Side-chain choices in a minibinder for a phosphoribosyltransferase domain protein

The starting design is a 92-residue minibinder that rests its first and third helices against a phosphoribosyltransferase domain-containing protein from Betaproteobacteria. Every structure and binding effect here is computed rather than measured.

Target sequence: MLSTWRTLLQPLPGICQVCGGWPTRPVCENCARRFAGPAARCRGCAAPVPEGLSRCGACLTRIEPQPLQACAAAVDYTYPWDRLIARFKFRGEPGWATPFAQRMLQSAHARDLLTQCGLVVPVPLTSTRLAERGYNQAWELVKAVQQQARLQGMALPALASPDALVRLVEAPDQHSLSREQRLQNLRGVFAAHPDRVAHIRAAHVLLVDDVTTTGATLHAGAQALLQAGAARVSALVFARTPPPD

Starting binder: SDRTNLIPRFVTVVQQVDAALGSDFSDDDVALENAILDAAMRELEAELEEIKRDGDGDEVEIAERYFEAAKQYAKLYRGSRRRRKAAAEAAQ

The two are predicted to dock like this:
Amino acid sequence: MLSTWRTLLQPLPGICQVCGGWPTRPVCENCARRFAGPAARCRGCAAPVPEGLSRCGACLTRIEPQPLQACAAAVDYTYPWDRLIARFKFRGEPGWATPFAQRMLQSAHARDLLTQCGLVVPVPLTSTRLAERGYNQAWELVKAVQQQARLQGMALPALASPDALVRLVEAPDQHSLSREQRLQNLRGVFAAHPDRVAHIRAAHVLLVDDVTTTGATLHAGAQALLQAGAARVSALVFARTPPPD
Amino acid sequence: SDRTNLIPRFVTVVQQVDAALGSDFSDDDVALENAILDAAMRELEAELEEIKRDGDGDEVEIAERYFEAAKQYAKLYRGSRRRRKAAAEAAQ
Repeated sequence: MLSTWRTLLQPLPGICQVCGGWPTRPVCENCARRFAGPAARCRGCAAPVPEGLSRCGACLTRIEPQPLQACAAAVDYTYPWDRLIARFKFRGEPGWATPFAQRMLQSAHARDLLTQCGLVVPVPLTSTRLAERGYNQAWELVKAVQQQARLQGMALPALASPDALVRLVEAPDQHSLSREQRLQNLRGVFAAHPDRVAHIRAAHVLLVDDVTTTGATLHAGAQALLQAGAARVSALVFARTPPPD
Repeated sequence: SDRTNLIPRFVTVVQQVDAALGSDFSDDDVALENAILDAAMRELEAELEEIKRDGDGDEVEIAERYFEAAKQYAKLYRGSRRRRKAAAEAAQ
């Protein structure tokens, strides 16, 4: 385990990891501003929306019940964030969780969710993926977000639980399944950990991940938590893939 | 398809059994719990075998994944009950 500041302030020069500027923080203020992305996001799914709107058209017109009450995201999953996330996942250096968490907390919606939720849980990895990576990036984000929120003076009611949600089986070989069946299979493999059901019942649970694409993983995790008795489930992610045109 | 989705009903059964037994760890309650879980697992296995006989390769693979998930969940649940029983005995 490394201190997040030690990871970010390694003995190499203090270089912005986006633009190469020197000396500065791992993402300099100019790059953070230049690549901030949309000013407004849908409170339901975190998709970009025009300023002044709080929900996208898909969320406003959707009739069927949704497992997620709300979703907050900090950035789009595009340059430069996609590359920084890859480094977070593949370098075995969880120190990126701190600058990502700092950016997530710039969202008023993210701060509201953190104060409203009584339980915070990461999207789990399968055992195979955990062995390959050495840690769960979503759990590192949970820890960093709570630490950074407390440093900002936020009173956080939530319990953080690294194992309240479990992923029970590895995803199948994608070559053997249609795209739609692969998405359903991923959604169907989560369950609440039996030791944690008392914490889940009647709670507003905040489900945390580093990236969401279609939302299928978040929806499957949310359905498992609702099945275990959660009153509501919301999501907090660092990056969201923008919808196609 | 509907028939490959083996997990939600099984998880519901386990959660209902857990809620009904709560903090009761008598030998009779443990035996009843095991009998209900074993019966639910046999029912899922029979459904899986039916899909293996007449399903296409994708249906069979999906159903096998769900059956493995049910087995892992049952194992997690039984471990949870053992830990809660041990904790209750230590608190006496």

On binder helix 1, P8, V11 and T12 gather around target Q227. On helix 3, E68, A69, Q72 and Y73 cover the target loop carrying L168 and V169, while R65 reaches target E170 and P172. Binder Y73, L76, Y77 and S80 surround target P194, and S80 and R83 make polar contacts with target D195. Each trial mutates the best binder so far, called the parent.

1. What does I62L, on helix 3, do? Prediction: The calculation has no real preference, and the parent stays. Isoleucine only grazes target N185, and leucine finds no lasting partner, so there seems little to lose. Binder L76 picks up target H193 without evident benefit.

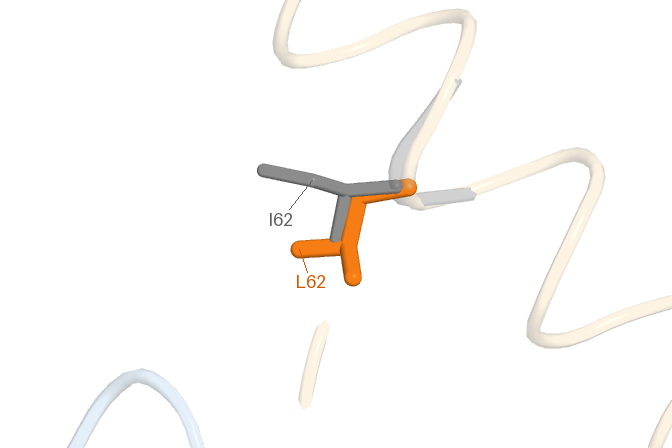
I62L, with the old binder overlaid on the new pose, the old side chain gray and the new orange; target residues, blue in other close-ups, are too distant to appear. Throughout, dashed lines are the polar contacts of just the one model drawn; the discussion ignores those that don't recur across predictions.

2. What follows when R83E reverses a charge far along helix 3? Prediction: A large predicted loss. Arginine forms a salt bridge with target D195, whereas the glutamate variant cannot be placed reliably. Setting one acid opposite another probably turns attraction into repulsion.

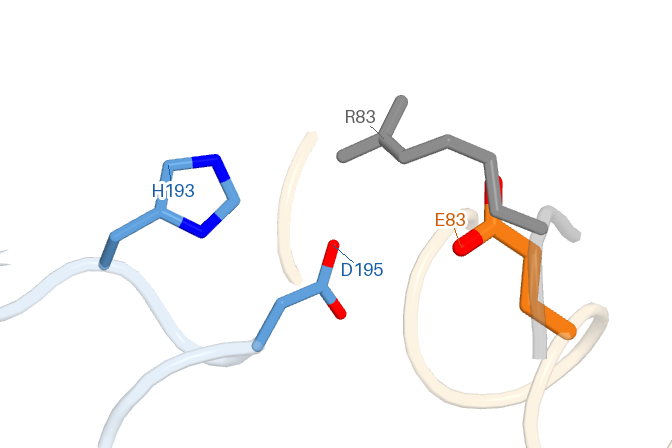
R83E with target H193 and D195.

3. How does the same reversal fare as R65E? Prediction: Computed binding is about level. Arginine's hydrogen bond to the target E170 backbone and its contact with P172 give way to glutamate lying against V169. Adjustments elsewhere, including a hydrogen bond from binder Y73 to the target A192 backbone, may compensate.

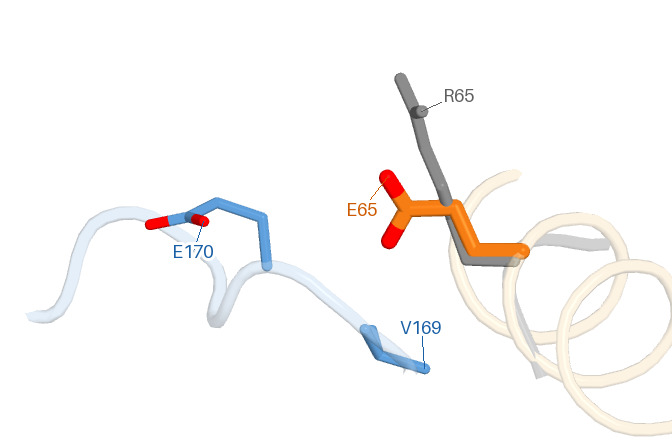
R65E with target V169 and E170, the old binder overlaid on the new pose.

4. And if R65K keeps the positive charge? Prediction: Again the calculation is indifferent. Lysine merely brushes target V169, which suggests that arginine's contacts with target E170 and P172 contribute little in this pose.

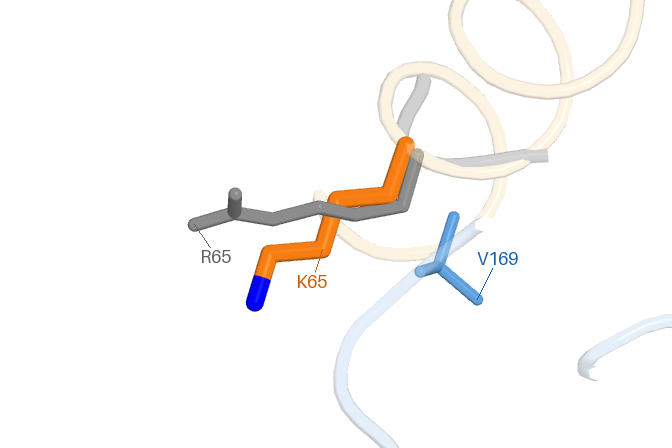
R65K beside target V169, the old binder overlaid on the new pose.

5. What happens when R83Y brings in an aromatic ring? Prediction: It is strongly disfavored by the calculation. The salt bridge to target D195 goes, and no dependable pose emerges. Since a neutral residue also fares badly, the positive charge itself probably matters.

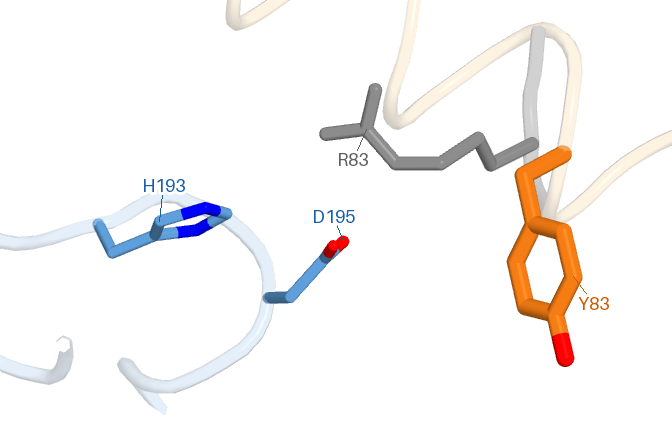
R83Y with target H193 and D195.

6. What about removing a ring from helix 3 with Y77L? Prediction: The variant is a poorer predicted binder. Leucine still meets target P194, but binder Q72 leaves target L168 as L76 gains target H193. A flat aromatic face may suit the proline ring better than a branched chain does.

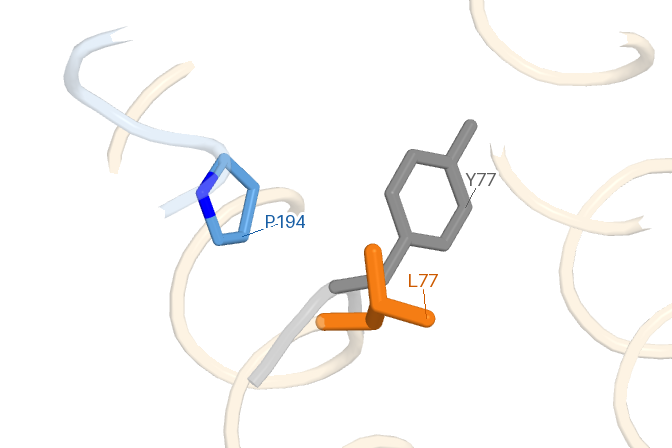
Y77L beside target P194.

7. How does I7L, which moves a methyl branch on helix 1, compare? Prediction: It is predicted to stabilize the complex and becomes the parent. Isoleucine scarcely reaches target G188, while leucine settles against hydrophobic target L168. The pose shifts, bringing binder D58 and E61 into salt bridges with target R182 and R179, respectively, while binder A69 leaves target V169 and Q72 leaves target L168. The benefit could come from the local fit, the new seating or both.

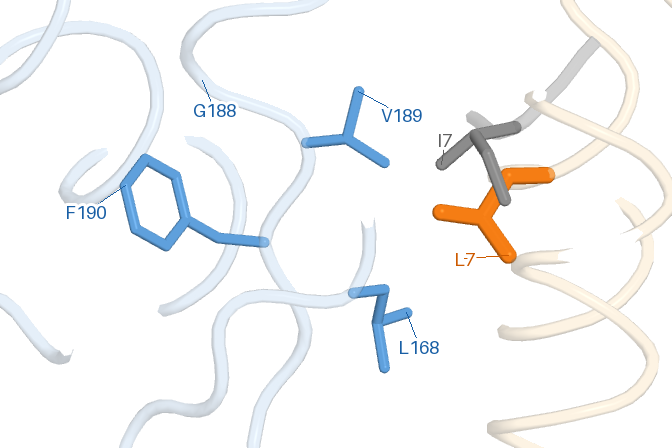
I7L among target L168, G188, V189 and F190.

8. What does a charge on helix 3 do in L76R? Prediction: It is predicted to destabilize the complex greatly. In the parent, leucine nestles against target V166, H193 and P194. Arginine keeps H193 and P194 but loses V166, and its charged tip is probably costly to hold against this largely nonpolar patch.

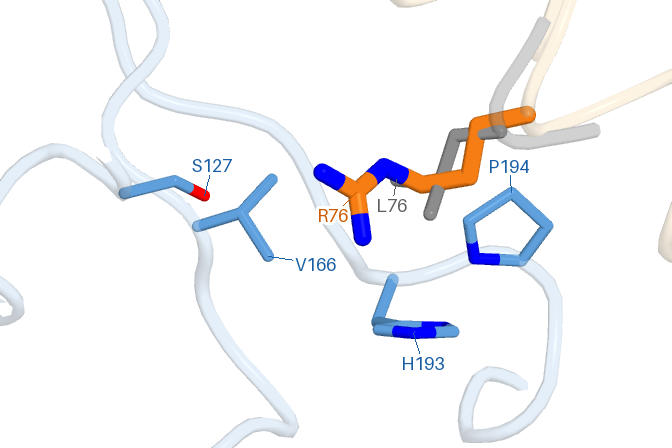
L76R with target S127, V166, H193 and P194.

9. What if the charge goes one turn earlier, as Q72K? Prediction: Expected binding hardly changes, and the parent is retained. Glutamine only skims target L168; lysine lies along it and forms a salt bridge with target E170. Lost contacts between binder R65 and target V169, and between binder L76 and target H193, may offset this.

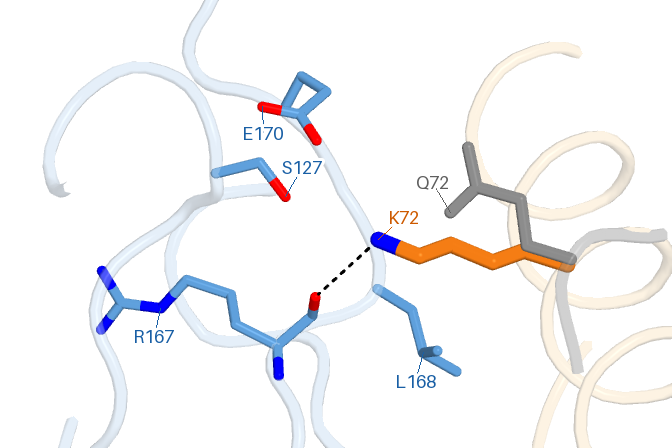
Q72K with target S127, R167, L168 and E170.

10. How does the target receive the bulkier hydrophobic group of L76W? Prediction: This is a far poorer predicted binder. Leucine's fit against target V166, H193 and P194 gives way to an uncertain placement of the binder. Tryptophan may be too large, though there are no trustworthy new contacts to confirm it.

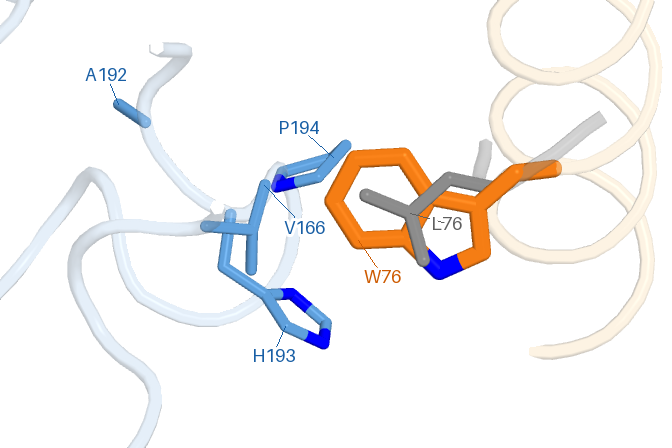
L76W with target V166, A192, H193 and P194.

11. What comes of trading charge for a nonpolar side chain in R65I? Prediction: A predicted gain, carried forward alongside I7L. In the parent's shifted pose, arginine touches target V169 and L186 but sits near the like charge of target R179. Isoleucine keeps the L186 contact, while binder E68 and Q72 gain target V169 and L168, respectively. Relief of repulsion and closer packing are both plausible causes; glutamate and lysine were tried before the shift, so they cannot separate the two.

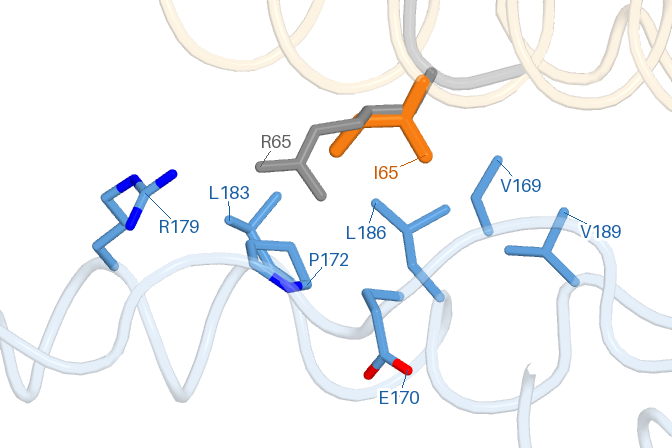
R65I among target V169, E170, P172, R179, L183, L186 and V189.

12. And if I65A trims that side chain to a methyl group? Prediction: The calculation disfavors it. Alanine still touches target L186, but binder Q15 loses its hydrogen bond to the target Q227 backbone, and binder E68 and Y73 part from target V169 and L168. Isoleucine's bulk may help seat the wider interface.

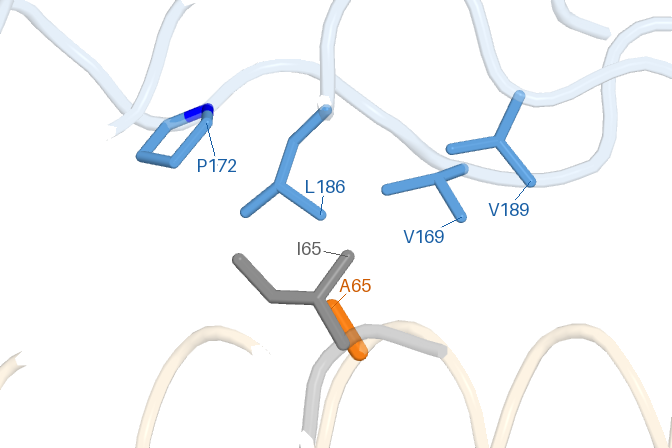
I65A with target V169, P172, L186 and V189.

13. What does E61K, an acid-to-base swap on helix 3, bring? Prediction: A predicted loss. Glutamate pairs with target R179, whereas lysine makes only glancing contact with target P172 and S176. The bridge from binder D58 to target R182 also goes, and binder I62 moves from target L183 and L186 to Q181. A positive charge probably sits poorly near these arginines.

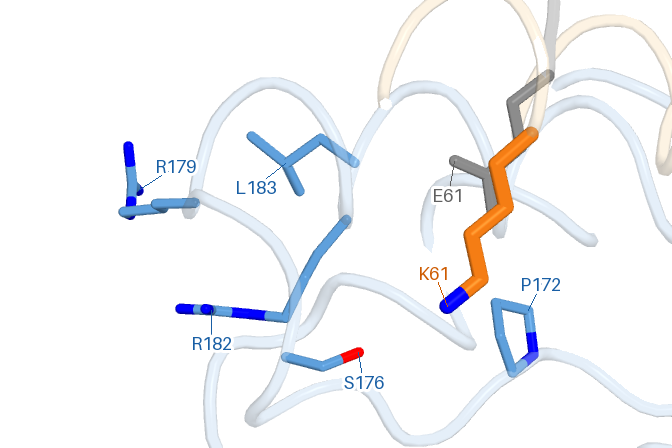
E61K with target P172, S176, R179, R182 and L183.

14. How does Y66Q fare, replacing a ring on helix 3 with an amide? Prediction: It is favored by the calculation and joins the parent. Tyrosine leans on target L186 and V189; glutamine lies against target G188, which binder L7 now reaches too. The slimmer residue may allow a closer approach to the glycine. The salt bridges from binder D58 and E61 disappear, so they seem dispensable in this arrangement.

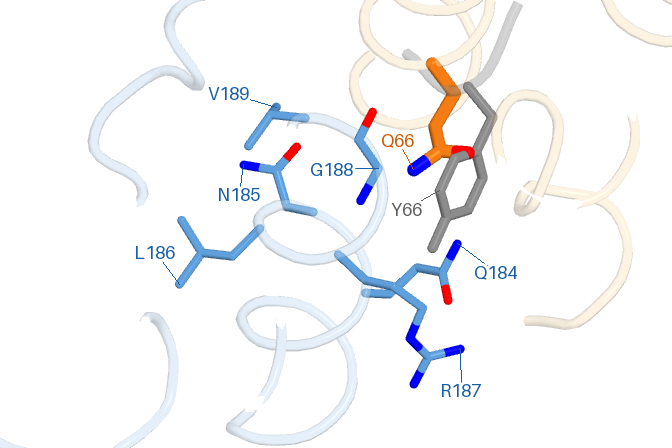
Y66Q with target Q184, N185, L186, R187, G188 and V189.

15. What happens when L76I changes shape but keeps size? Prediction: The variant is a comparable predicted binder, and leucine stays. Both residues contact target H193 and P194, and binder Y73 adds a hydrogen bond to the target A192 backbone. Taken with arginine and tryptophan, this suggests a preference for a medium-sized aliphatic group.

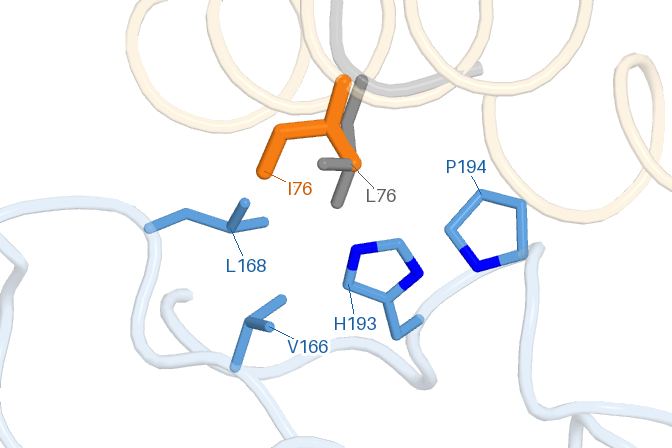
L76I with target V166, L168, H193 and P194.

16. What does the polar ring of L7H do on helix 1? Prediction: The predicted loss is large. Leucine rests on target L168, G188 and V189, while histidine holds no persistent contact. The binder shifts, and P8 and T12 lose their hydrogen bonds to target Q227. New contacts from binder T4 to target F190 and A220 apparently cannot replace the hydrophobic anchor.

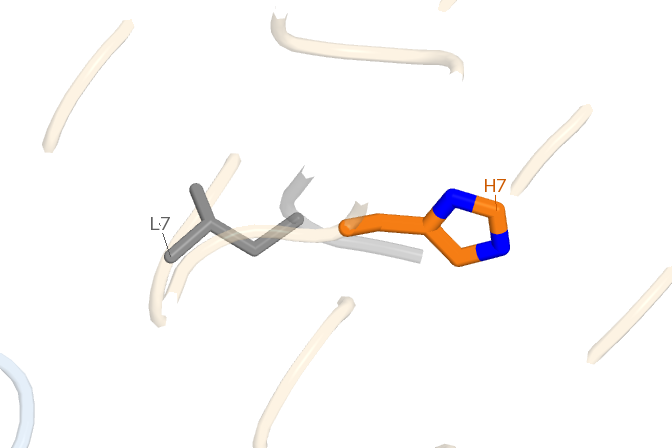
L7H, with the old binder overlaid on the new pose and no target residue near enough to draw.

17. What is the effect of N5D, an acid in the loop before helix 1? Prediction: Modelled binding is essentially unchanged, and the parent stands. Asparagine's hydrogen bond to target Q184 is exchanged for a salt bridge to target R187, seemingly an even trade.

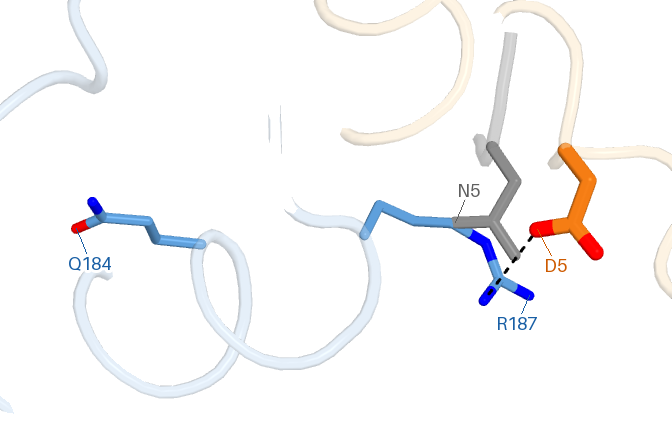
N5D with target Q184 and R187.

The best design of the series is I7L+R65I+Y66Q, a far better predicted binder than the start, with a confidently modelled interface.

Final binder: SDRTNLLPRFVTVVQQVDAALGSDFSDDDVALENAILDAAMRELEAELEEIKRDGDGDEVEIAEIQFEAAKQYAKLYRGSRRRRKAAAEAAQ

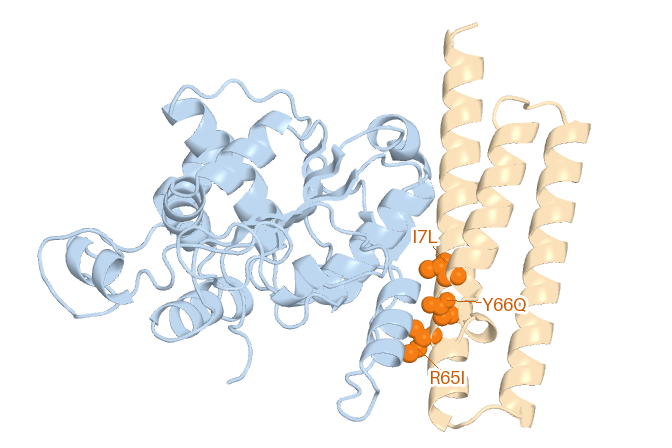
The final complex, with the target pale blue, the binder pale orange and the side chains of I7L+R65I+Y66Q as orange spheres.

What, then, does this target want from a binder? The predictions favor well-sized nonpolar side chains: leucine at binder position 7 against target L168, G188 and V189; isoleucine at 65, which ends up against target P172; and leucine or isoleucine at 76 against target H193 and P194. They also favor tyrosine over leucine at 77 against target P194, glutamine over tyrosine at 66 beside target G188, and arginine at 83 opposite target D195. Binder Y73 and the helix 1 contacts with target Q227 also belong to the modelled interface, though no trial tests them directly.

The calculation argues most strongly against histidine at binder position 7, arginine or tryptophan at 76, and glutamate or tyrosine at 83, and also against lysine at 61 and alanine at 65. The mutations tried at 5, 62 and 72 make little difference, so a new salt bridge alone is no promise of a predicted gain.